Designing a nanobody against a flatworm SCP domain

Nonpolar side chains offer a partner little to hydrogen-bond with, so a binder must recognise them largely by shape. That is the problem posed by this site on an SCP domain-containing protein from a flatworm (Platyhelminthes), where helix, strand and loop present a mostly hydrocarbon surface with some polar and charged residues. All structures and binding effects here come from computation, not experiment.

The target, possibly one domain of a longer protein: MPDLIWDINLAAKAQAWANRCPNGHDPDEARLTPPYKWVGQNWAVDADVAKAVRGWFDEYKNYDYQSNYCRAGMCGHYTQMVWATTTHLGCGVAACKYRGFDVANLVCNYGPGGNYEGKRPY

The starting nanobody: QVQLQESGGGLVQAGGSLRLSCAGSGRLSDSLAVAWFRQAPGKEREFVSSIFLDNGVKVYRDSVKGRFTIARDNAANAVYLQMNSLKPEDTAVYYCAALGRRSLQPYWGQGTQVTVSS

The two are predicted to dock like this:
């Protein structure tokens, strides 16, 4: 899988969302970033950011390529990470409180975005 | 690939201080984050602290908050963990890791032993 190229405009929008200490994704329209027609997003909260990113990738264990089906939980973080037509990445992070604990709120935006319904990531 | 080397570990009495250093073979600023982890014998590796290199955001494990401080020194291409008011339960091998921005995969150091005697 080719490495993604860091995009400061994707990162700026990701950072703006992270700063709100959100409990989920921003609306699709809010993260649109020229020149991309679609921007994908992975989002997580954890004190341990490496664990958060590993959790995104480890969804591959539940993804069945042949049927393009997610057998358990979620697979969308993994499929966006490996989406063949995605070329750029930008992430933001904020220190937030979650149930009284200090955590990182990590948002990564992907351009061009993936996870089109019915399409395989590769 | 960035290689990381921890230093500054050792034996210290409870209440004492140590400063750990994480130095990289490549520029640490090419990473999204640098973090410290620790692993005591028979236990799982646990997160201690992280610093995000674009904006300086720091996160601490609750049990070390107020006692440990993470900081970067761009001139030295290093990240430090200042550990004050050390307790015997802080005894562990301390590892640093860098989260690469291109693949978001961590690179790990080999670790440095911290032993806090009562």
């Amino acid at each position: 899988m080719p490495d993604l190229i860091w995009d400061i405009n994707l990162a700026a929008k990701a950072q703006a969302w992270a700063n709100r200490c959100p409990n989920g994704h921003d609306p699709d329209e809010a993260r649109l970033t020229p020149p991309y027609k679609w921007v994908g997003q992975n989002w997580a909260v954890d004190a341990d950011v490496a664990k958060a990113v590993r959790g995104w990738f480890d969804e591959y264990k539940n993804y069945d390529y042949q049927s393009n089906y997610c057998r358990a939980g979620m697979c969308g973080h993994y499929t966006q990470m490996v989406w063949a037509t995605t070329t750029h990445l930008g992430c933001g992070v904020a220190a937030c409180k979650y149930r009284g604990f200090d955590v990182a709120n990590l948002v990564c935006n992907y351009g061009p975005g993936g996870n089109y319904e019915g399409k395989r990531p590769y | 690939q960035v290689q990381l080397q921890e230093s500054g570990g050792g034996l210290v009495q409870a209440g004492g201080s140590l400063r750990l250093s994480c130095a990289g073979s490549g520029r640490l600023s090419d990473s999204l984050a640098v973090a410290w982890f620790r692993q005591a014998p028979g236990k799982e590796r646990e997160f201690v602290s992280s610093i995000f290199l674009d904006n300086g955001v720091k996160v601490y494990r609750d049990s070390v908050k107020g006692r440990f401080t993470i900081a970067r020194d761009n001139a030295a291409n290093a990240v430090y963990l200042q550990m004050n008011s050390l307790k015997p339960e802080d005894t562990a091998v301390y590892y640093c890791a860098a989260l690469g921005r291109r693949s978001l995969q961590p690179y790990w150091g080999q670790g440095t032993q911290v032993t806090v005697s009562s």

Residues are numbered sequentially along each chain, not by an antibody scheme. Each candidate is made from and compared with the template, meaning the best design so far. Changes are always in the binder.

1. Is a candidate with tryptophan in place of Phe52, proline in place of Arg102 and histidine in place of Leu104 likely to gain or lose affinity? It is likely to lose a great deal. In the template, Phe52 in CDR2 lies against the target's Val49, Val93 and Ala104. In CDR3, Arg102 meets target Asp3, and Leu104 meets target Val53 and Leu89. The candidate cannot be placed reliably on the target, and no single change can be blamed.

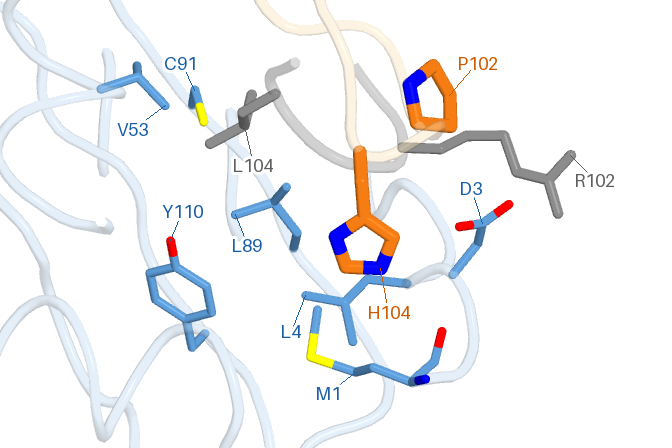
Histidine in place of Leu104 and proline in place of Arg102, overlaid on the template's pose near target Asp3, Val53 and Leu89, with old side chains gray, new ones orange and target residues blue. In every panel, a dashed line is a polar contact in that particular model; only those that persist from model to model count as bonds in the text.

2. Do tyrosine in place of Phe52, serine in place of Val57 and tyrosine in place of Leu104 raise predicted binding? They don't; they lower it sharply. Val57, in CDR2, normally rests on target Ala94 and Ala95. Each change brings a hydroxyl to a nonpolar contact, which may be costly, but no dependable complex emerges to show which matters.

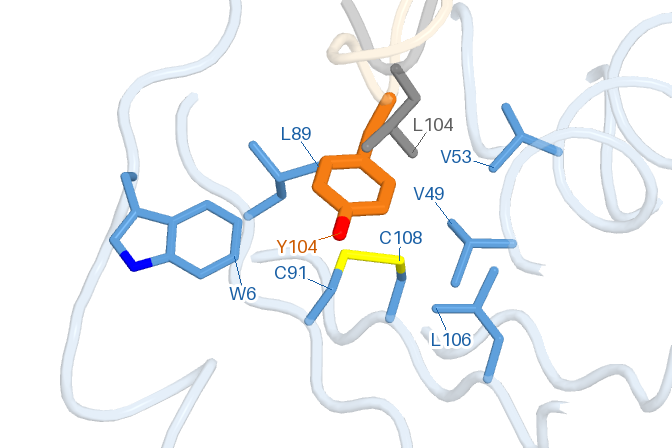
Tyrosine in place of Leu104, with target Val53, Leu89 and Cys91.

3. Is phenylalanine in place of Leu104 bad news for binding? Yes, the prediction is plainly worse. The ring is nonpolar, like the leucine that touches target Val53 and Leu89, but larger and flatter. Its fit may be awkward in this template, though the binding geometry is too uncertain to tell.

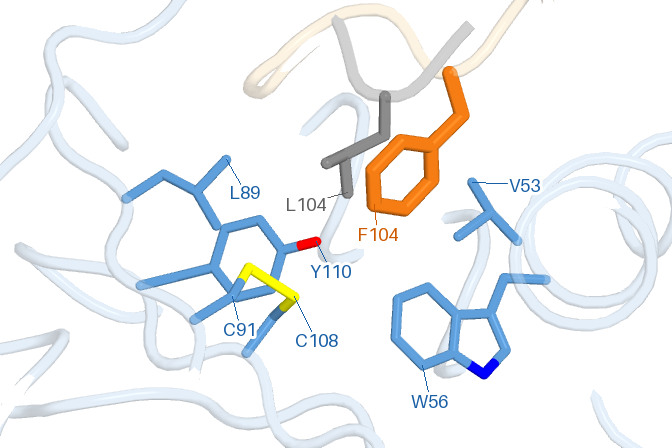
Phenylalanine in place of Leu104, overlaid on the template's pose near target Val53, Trp56 and Leu89.

4. Would methionine in place of Arg101 help or hurt the interaction? It is predicted to hurt badly. This CDR3 arginine lies against target Trp6, and arginine's flat, charged tip generally pairs well with aromatic rings. Methionine offers a flexible chain without that tip, and the model finds no convincing placement for the binder.

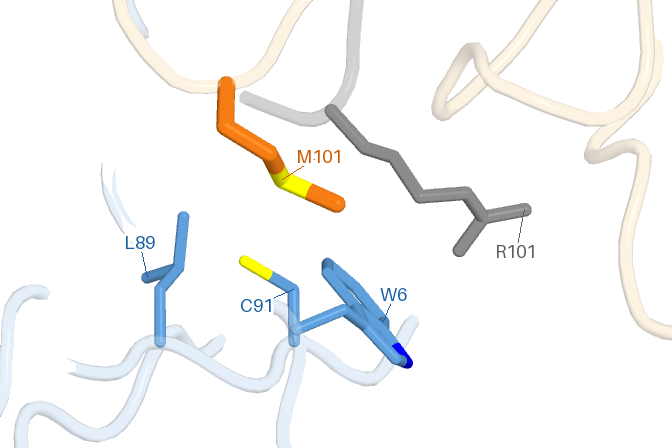
Methionine in place of Arg101, overlaid on the template's pose near target Trp6 and Leu89.

5. Would dropping the candidate with isoleucine in place of Val57 mean missing a better binder? No, its predicted binding declines steeply. Valine sits on target Ala94 and Ala95, along a strand. There may be no room for another carbon, but the complex is too poorly defined to confirm that.

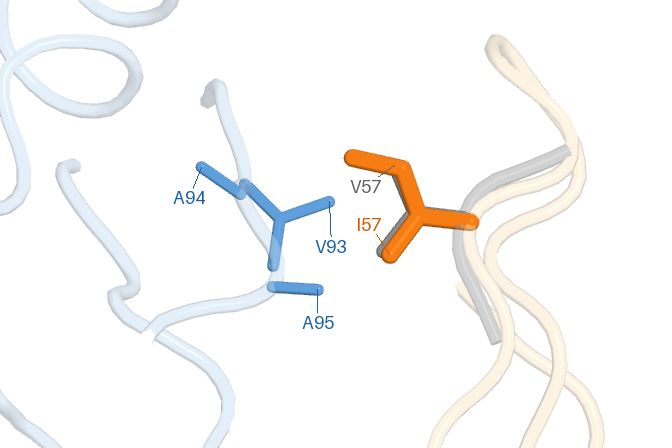
Isoleucine in place of Val57, overlaid on the template's pose beside target Val93, Ala94 and Ala95.

6. Does isoleucine in place of Val59 enhance affinity over the template? Yes, predicted affinity is greatly enhanced. At this CDR2 position valine touches target Ala47, Val103 and Ala104. Isoleucine keeps both alanines and reaches target Ala95, though Val103 drops out in this model. The extra carbon probably fills space among these small nonpolar side chains. This candidate becomes the template.

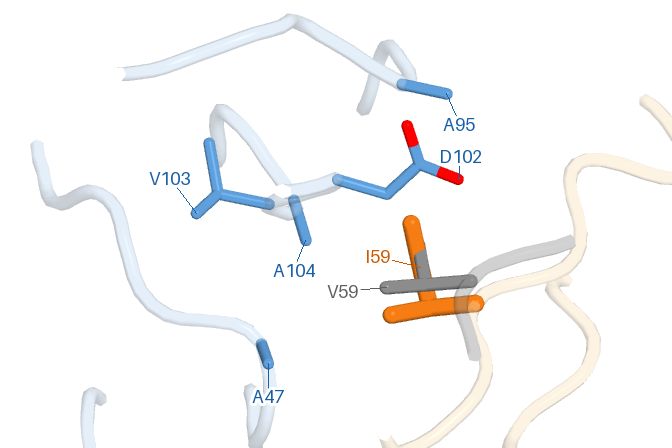
Isoleucine in place of Val59, among target Ala47, Ala95, Val103 and Ala104.

7. With Ile59 present, is phenylalanine in place of Leu104 likely to gain or lose affinity? It is likely to lose a clear amount. The ring keeps target Val53 and trades Leu89 for Cys91 and Cys108. Meanwhile binder Leu32 leaves target Cys91, and binder Arg102 loses its backbone hydrogen bond to target Leu4. The ring seems to fit at its neighbours' expense.

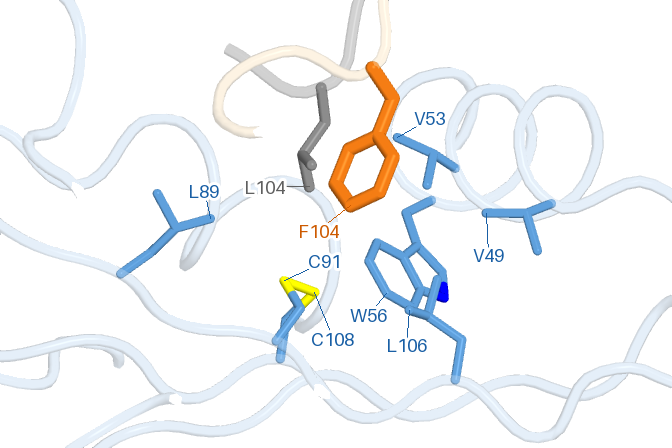
Phenylalanine in place of Leu104, with target Val53, Leu89, Cys91 and Cys108.

8. Does isoleucine in place of Phe52 raise binding? It doesn't; computed binding falls heavily, and the binder's position becomes uncertain. Phenylalanine spans target Val49, Val93 and Ala104. Isoleucine is also nonpolar, but probably lacks the breadth to bridge them.

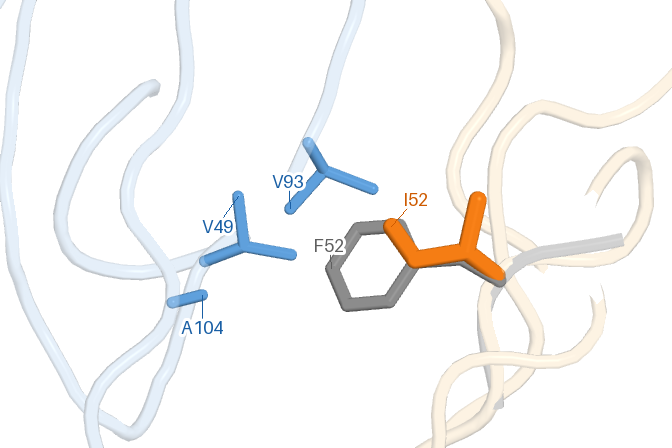
Isoleucine in place of Phe52, overlaid on the template's pose near target Val49, Val93 and Ala104.

9. Is valine in place of Leu104 bad news for binding? Yes, very bad news in the prediction. Valine is shorter and branches closer to the backbone, so it may fall short of target Val53 and Leu89. No trustworthy structure is available to check this.

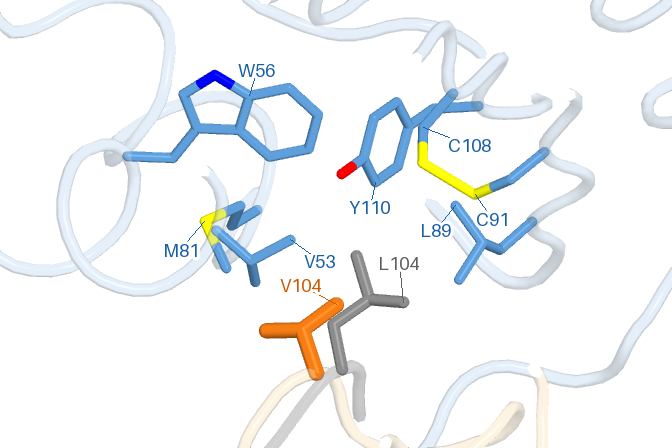
Valine in place of Leu104, with target Val53, Trp56 and Leu89.

10. Would histidine in place of Phe52 help or hurt? It is expected to hurt severely, and the model cannot settle on a binding arrangement. Histidine keeps a flat ring, but a smaller, polar one. Taken with candidate 8, this suggests that target Val49, Val93 and Ala104 suit a side chain both broad and nonpolar.

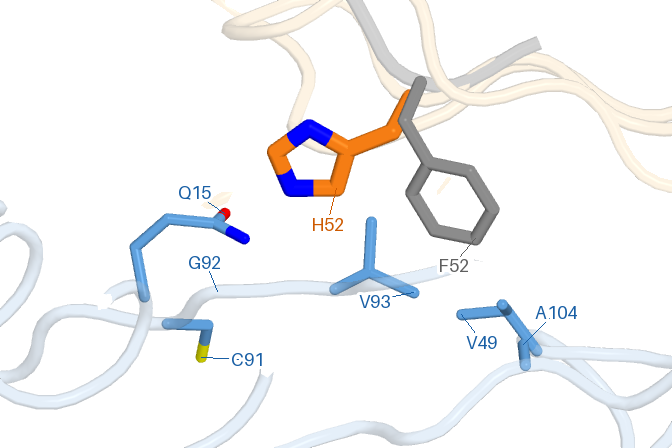
Histidine in place of Phe52, with target Val49, Val93 and Ala104.

11. Would setting aside glutamine in place of Arg101 mean missing a better binder? No, its modelled binding is much weaker. Glutamine still touches target Trp6, while binder Leu32 loses target Cys91. Merely reaching the tryptophan is apparently not enough, and arginine's charge or length may matter.

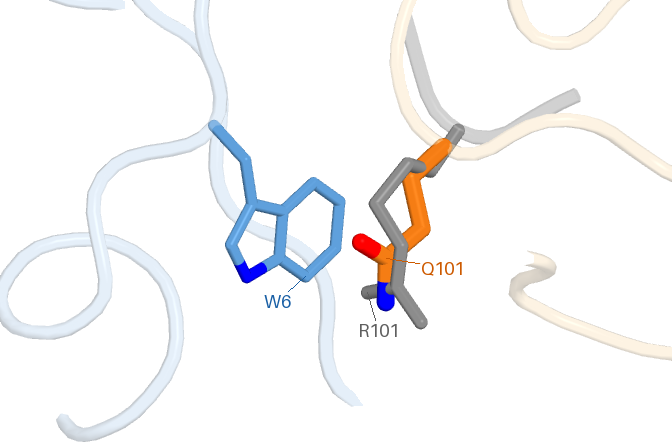
Glutamine in place of Arg101, beside target Trp6.

12. Does leucine in place of Arg101 enhance affinity? No, predicted affinity is greatly diminished. Leucine keeps target Trp6 and adds Leu89, but binder Arg102 loses its backbone hydrogen bond to target Leu4. The added nonpolar contact seems poor compensation for that bond and for arginine's charged tip.

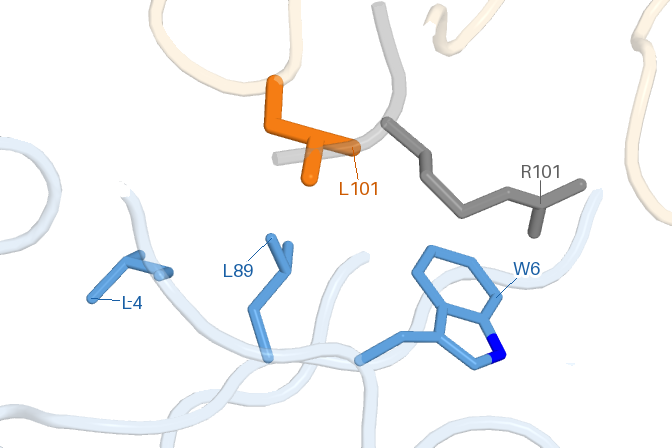
Leucine in place of Arg101, with target Leu4, Trp6 and Leu89.

13. Are proline in place of Asn55, leucine in place of Ser103 and phenylalanine in place of Leu104 likely to gain or lose affinity? They are likely to lose heavily. Asn55, in CDR2, hydrogen-bonds to target Gln15 and the backbone of target Val93, which proline's side chain cannot do. Ser103, in CDR3, only grazes target Met1 and Asp3. The missing bonds are a plausible cause, but the changes come together and yield no reliable complex.

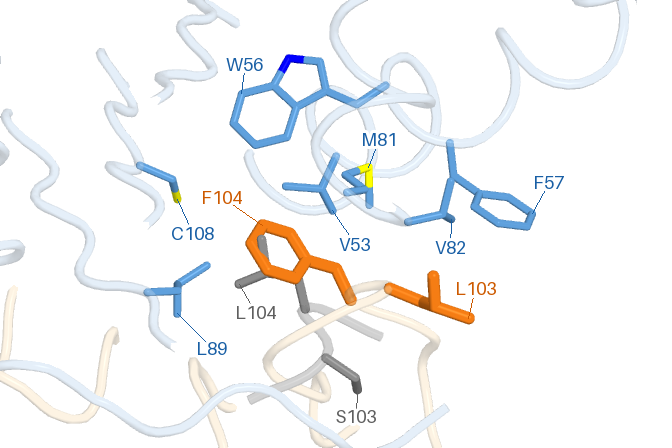
Phenylalanine in place of Leu104 and leucine in place of Ser103, with target Val53, Trp56, Met81 and Leu89.

14. Do leucine in place of Ile59, isoleucine in place of Ser103 and tryptophan in place of Leu104 raise binding? They don't; the prediction is far poorer. Leucine moves the branch point of the side chain facing target Ala47, Ala95 and Ala104, while the other changes add bulk to CDR3. With the binder's placement in doubt, their effects cannot be separated.

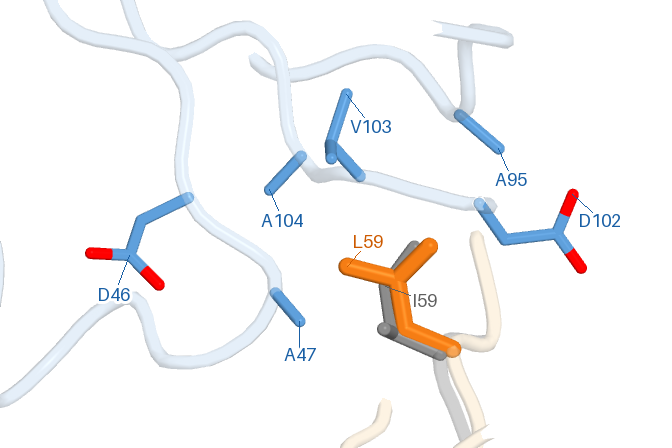
Leucine in place of Ile59, with target Ala47, Ala95, Val103 and Ala104.

15. Are threonine in place of Lys58, aspartate in place of Gly100 and valine in place of Arg102 bad news for binding? No, they are good news, with a clear predicted gain. Arg102 touched target Asp3 and made a backbone hydrogen bond to Leu4; valine instead nestles against target Leu4, Trp6 and Leu89. Thr58 in CDR2 just brushes target Ala95, where lysine had no lasting contact, and position 100 in CDR3 has none before or after. Binder Leu32 loses target Cys91, and binder Leu104 loses target Leu89. Valine's nonpolar contacts are a tempting explanation, but it is not tested alone. All three changes enter the template.

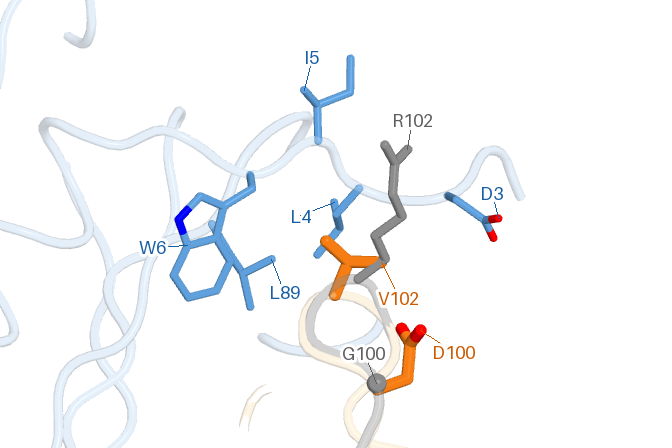
Valine in place of Arg102 and aspartate in place of Gly100, with target Asp3, Leu4, Trp6 and Leu89.

16. Would serine in place of Ile59 help or hurt? It is predicted to hurt greatly. In this template isoleucine touches target Ala47, Ala95, Val103 and Ala104, and serine retains only Ala47. The binder shifts, and its Lys65 moves away from the like charge of target Lys97. Any relief from repulsion appears outweighed by leaving the nonpolar patch unfilled.

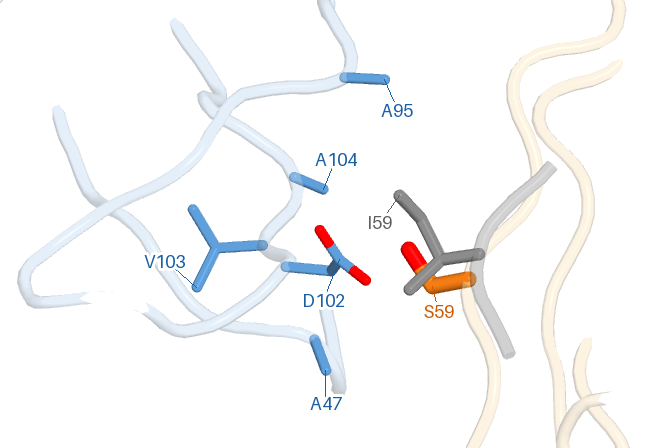
Serine in place of Ile59, with target Ala47, Ala95, Val103 and Ala104.

17. Would passing over phenylalanine in place of Leu104 on the current template mean missing a better binder? Yes, it is predicted to bind plainly better. Leucine here touches target Val53 and Trp56. The ring keeps both and adds Met81, Cys91 and Cys108, while binder Leu99 gains target Ala50. Since the same change loses in candidates 3 and 7, its value appears to depend on the changes of candidate 15. Perhaps Val102 now covers target Leu89 and leaves no backbone bond for the ring to disturb. Phe104 joins the template.

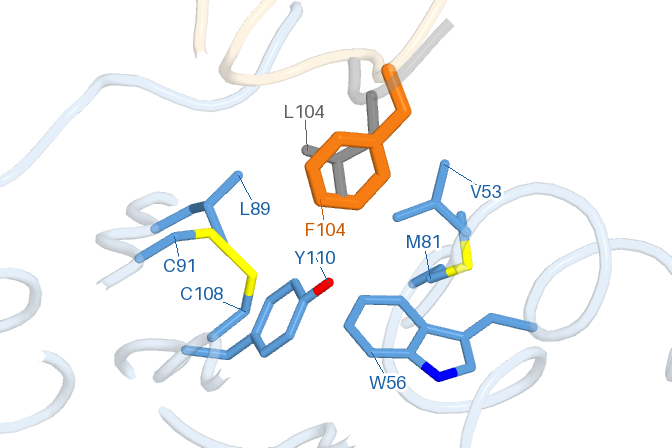
Phenylalanine in place of Leu104, among target Val53, Trp56, Met81, Cys91 and Cys108.

18. Does isoleucine in place of Arg101 enhance affinity? No, computed affinity is much diminished. Isoleucine leaves target Trp6 for Val53 and Trp56. Binder Leu99 and Phe104 both lose target Val53, and binder Val102 loses target Trp6. New contacts, from binder Phe104 to target Phe57 and binder Lys65 to target Asp102, apparently do not compensate. Arginine may help hold CDR3 in register.

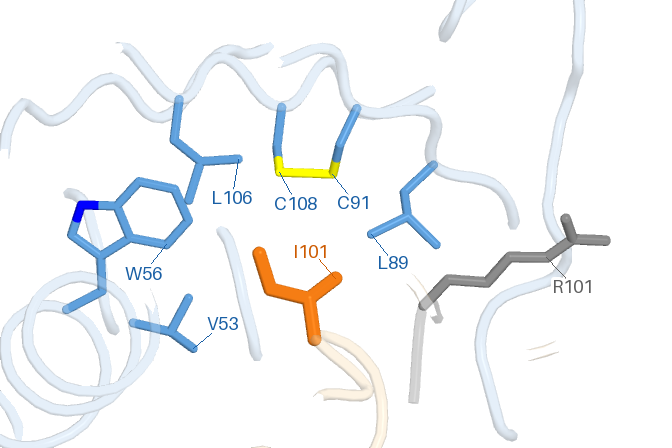
Isoleucine in place of Arg101, with the template overlaid on the new pose near target Val53 and Trp56.

19. Are arginine in place of Leu32, aspartate in place of Leu99 and proline in place of Val102 likely to gain or lose affinity? A large loss is likely. Leu32, in CDR1, lightly touches target Trp6, Val49, Cys91 and Leu106. Leu99, in CDR3, rests on target Ala50 and Val53, and Val102 on target Leu4, Trp6 and Leu89. Burying charges here could be costly, and proline constrains the loop, but no credible complex is modelled to distinguish these causes.

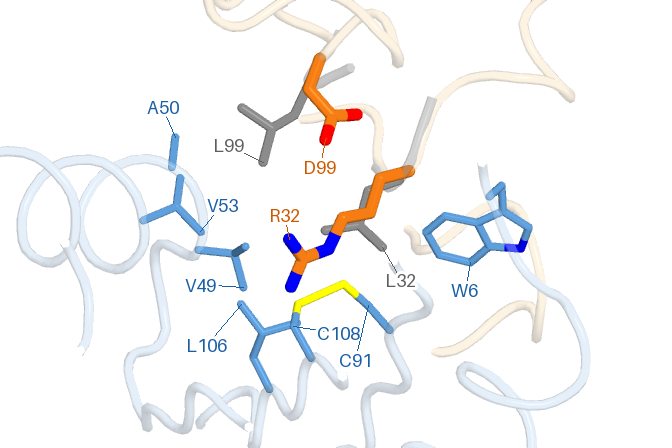
Arginine in place of Leu32 and aspartate in place of Leu99, overlaid on the template's pose near target Trp6, Val49, Ala50 and Val53.

The best design is candidate 17, which differs from the start by Thr58, Ile59, Asp100, Val102 and Phe104. Its interface is modelled with confidence, and it is predicted to bind far better than the starting nanobody.

Its sequence: QVQLQESGGGLVQAGGSLRLSCAGSGRLSDSLAVAWFRQAPGKEREFVSSIFLDNGVTIYRDSVKGRFTIARDNAANAVYLQMNSLKPEDTAVYYCAALDRVSFQPYWGQGTQVTVSS

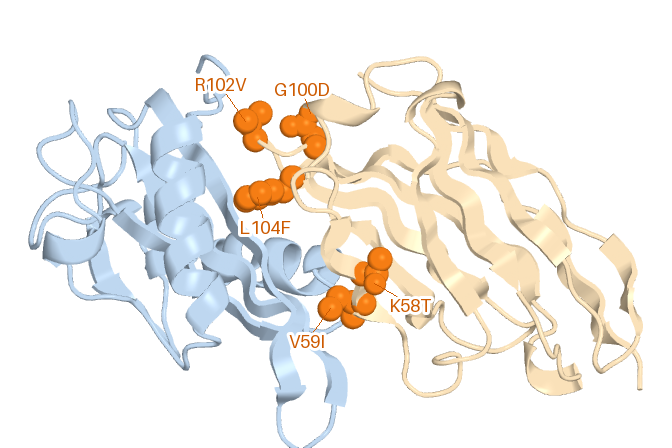
The final complex, with the target pale blue, the binder pale orange and side chains that differ from the start shown as orange spheres.

For this target, the predictions favor closely fitted nonpolar side chains supported by a few polar ones. In CDR2 they favor phenylalanine at 52 across target Val49, Val93 and Ala104, valine at 57 against target Ala95, and isoleucine at 59 among target Ala47, Ala95, Val103 and Ala104. In CDR3 they favor arginine at 101 against target Trp6, although the contacts do not fully explain why. They also favor valine at 102, as part of a set with Thr58 and Asp100, and with that set present, phenylalanine at 104 against target Val53, Trp56, Met81, Cys91 and Cys108.

Other binder contacts persist without being tested singly. Asn55 hydrogen-bonds to target Gln15 and Val93, and Leu99 covers target Ala50 and Val53. From the framework, Phe37 and Phe47 meet the target's loop at Ala47 and Asp48, and Lys65 forms a salt bridge with target Asp102.

The predictions argue against smaller or polar side chains at binder positions 52 and 59, isoleucine at 57, valine at 104 and every neutral replacement tried for Arg101. They also warn against judging a side chain by hydrophobicity alone, since the same ring at 104 can lose or gain according to the rest of the binder.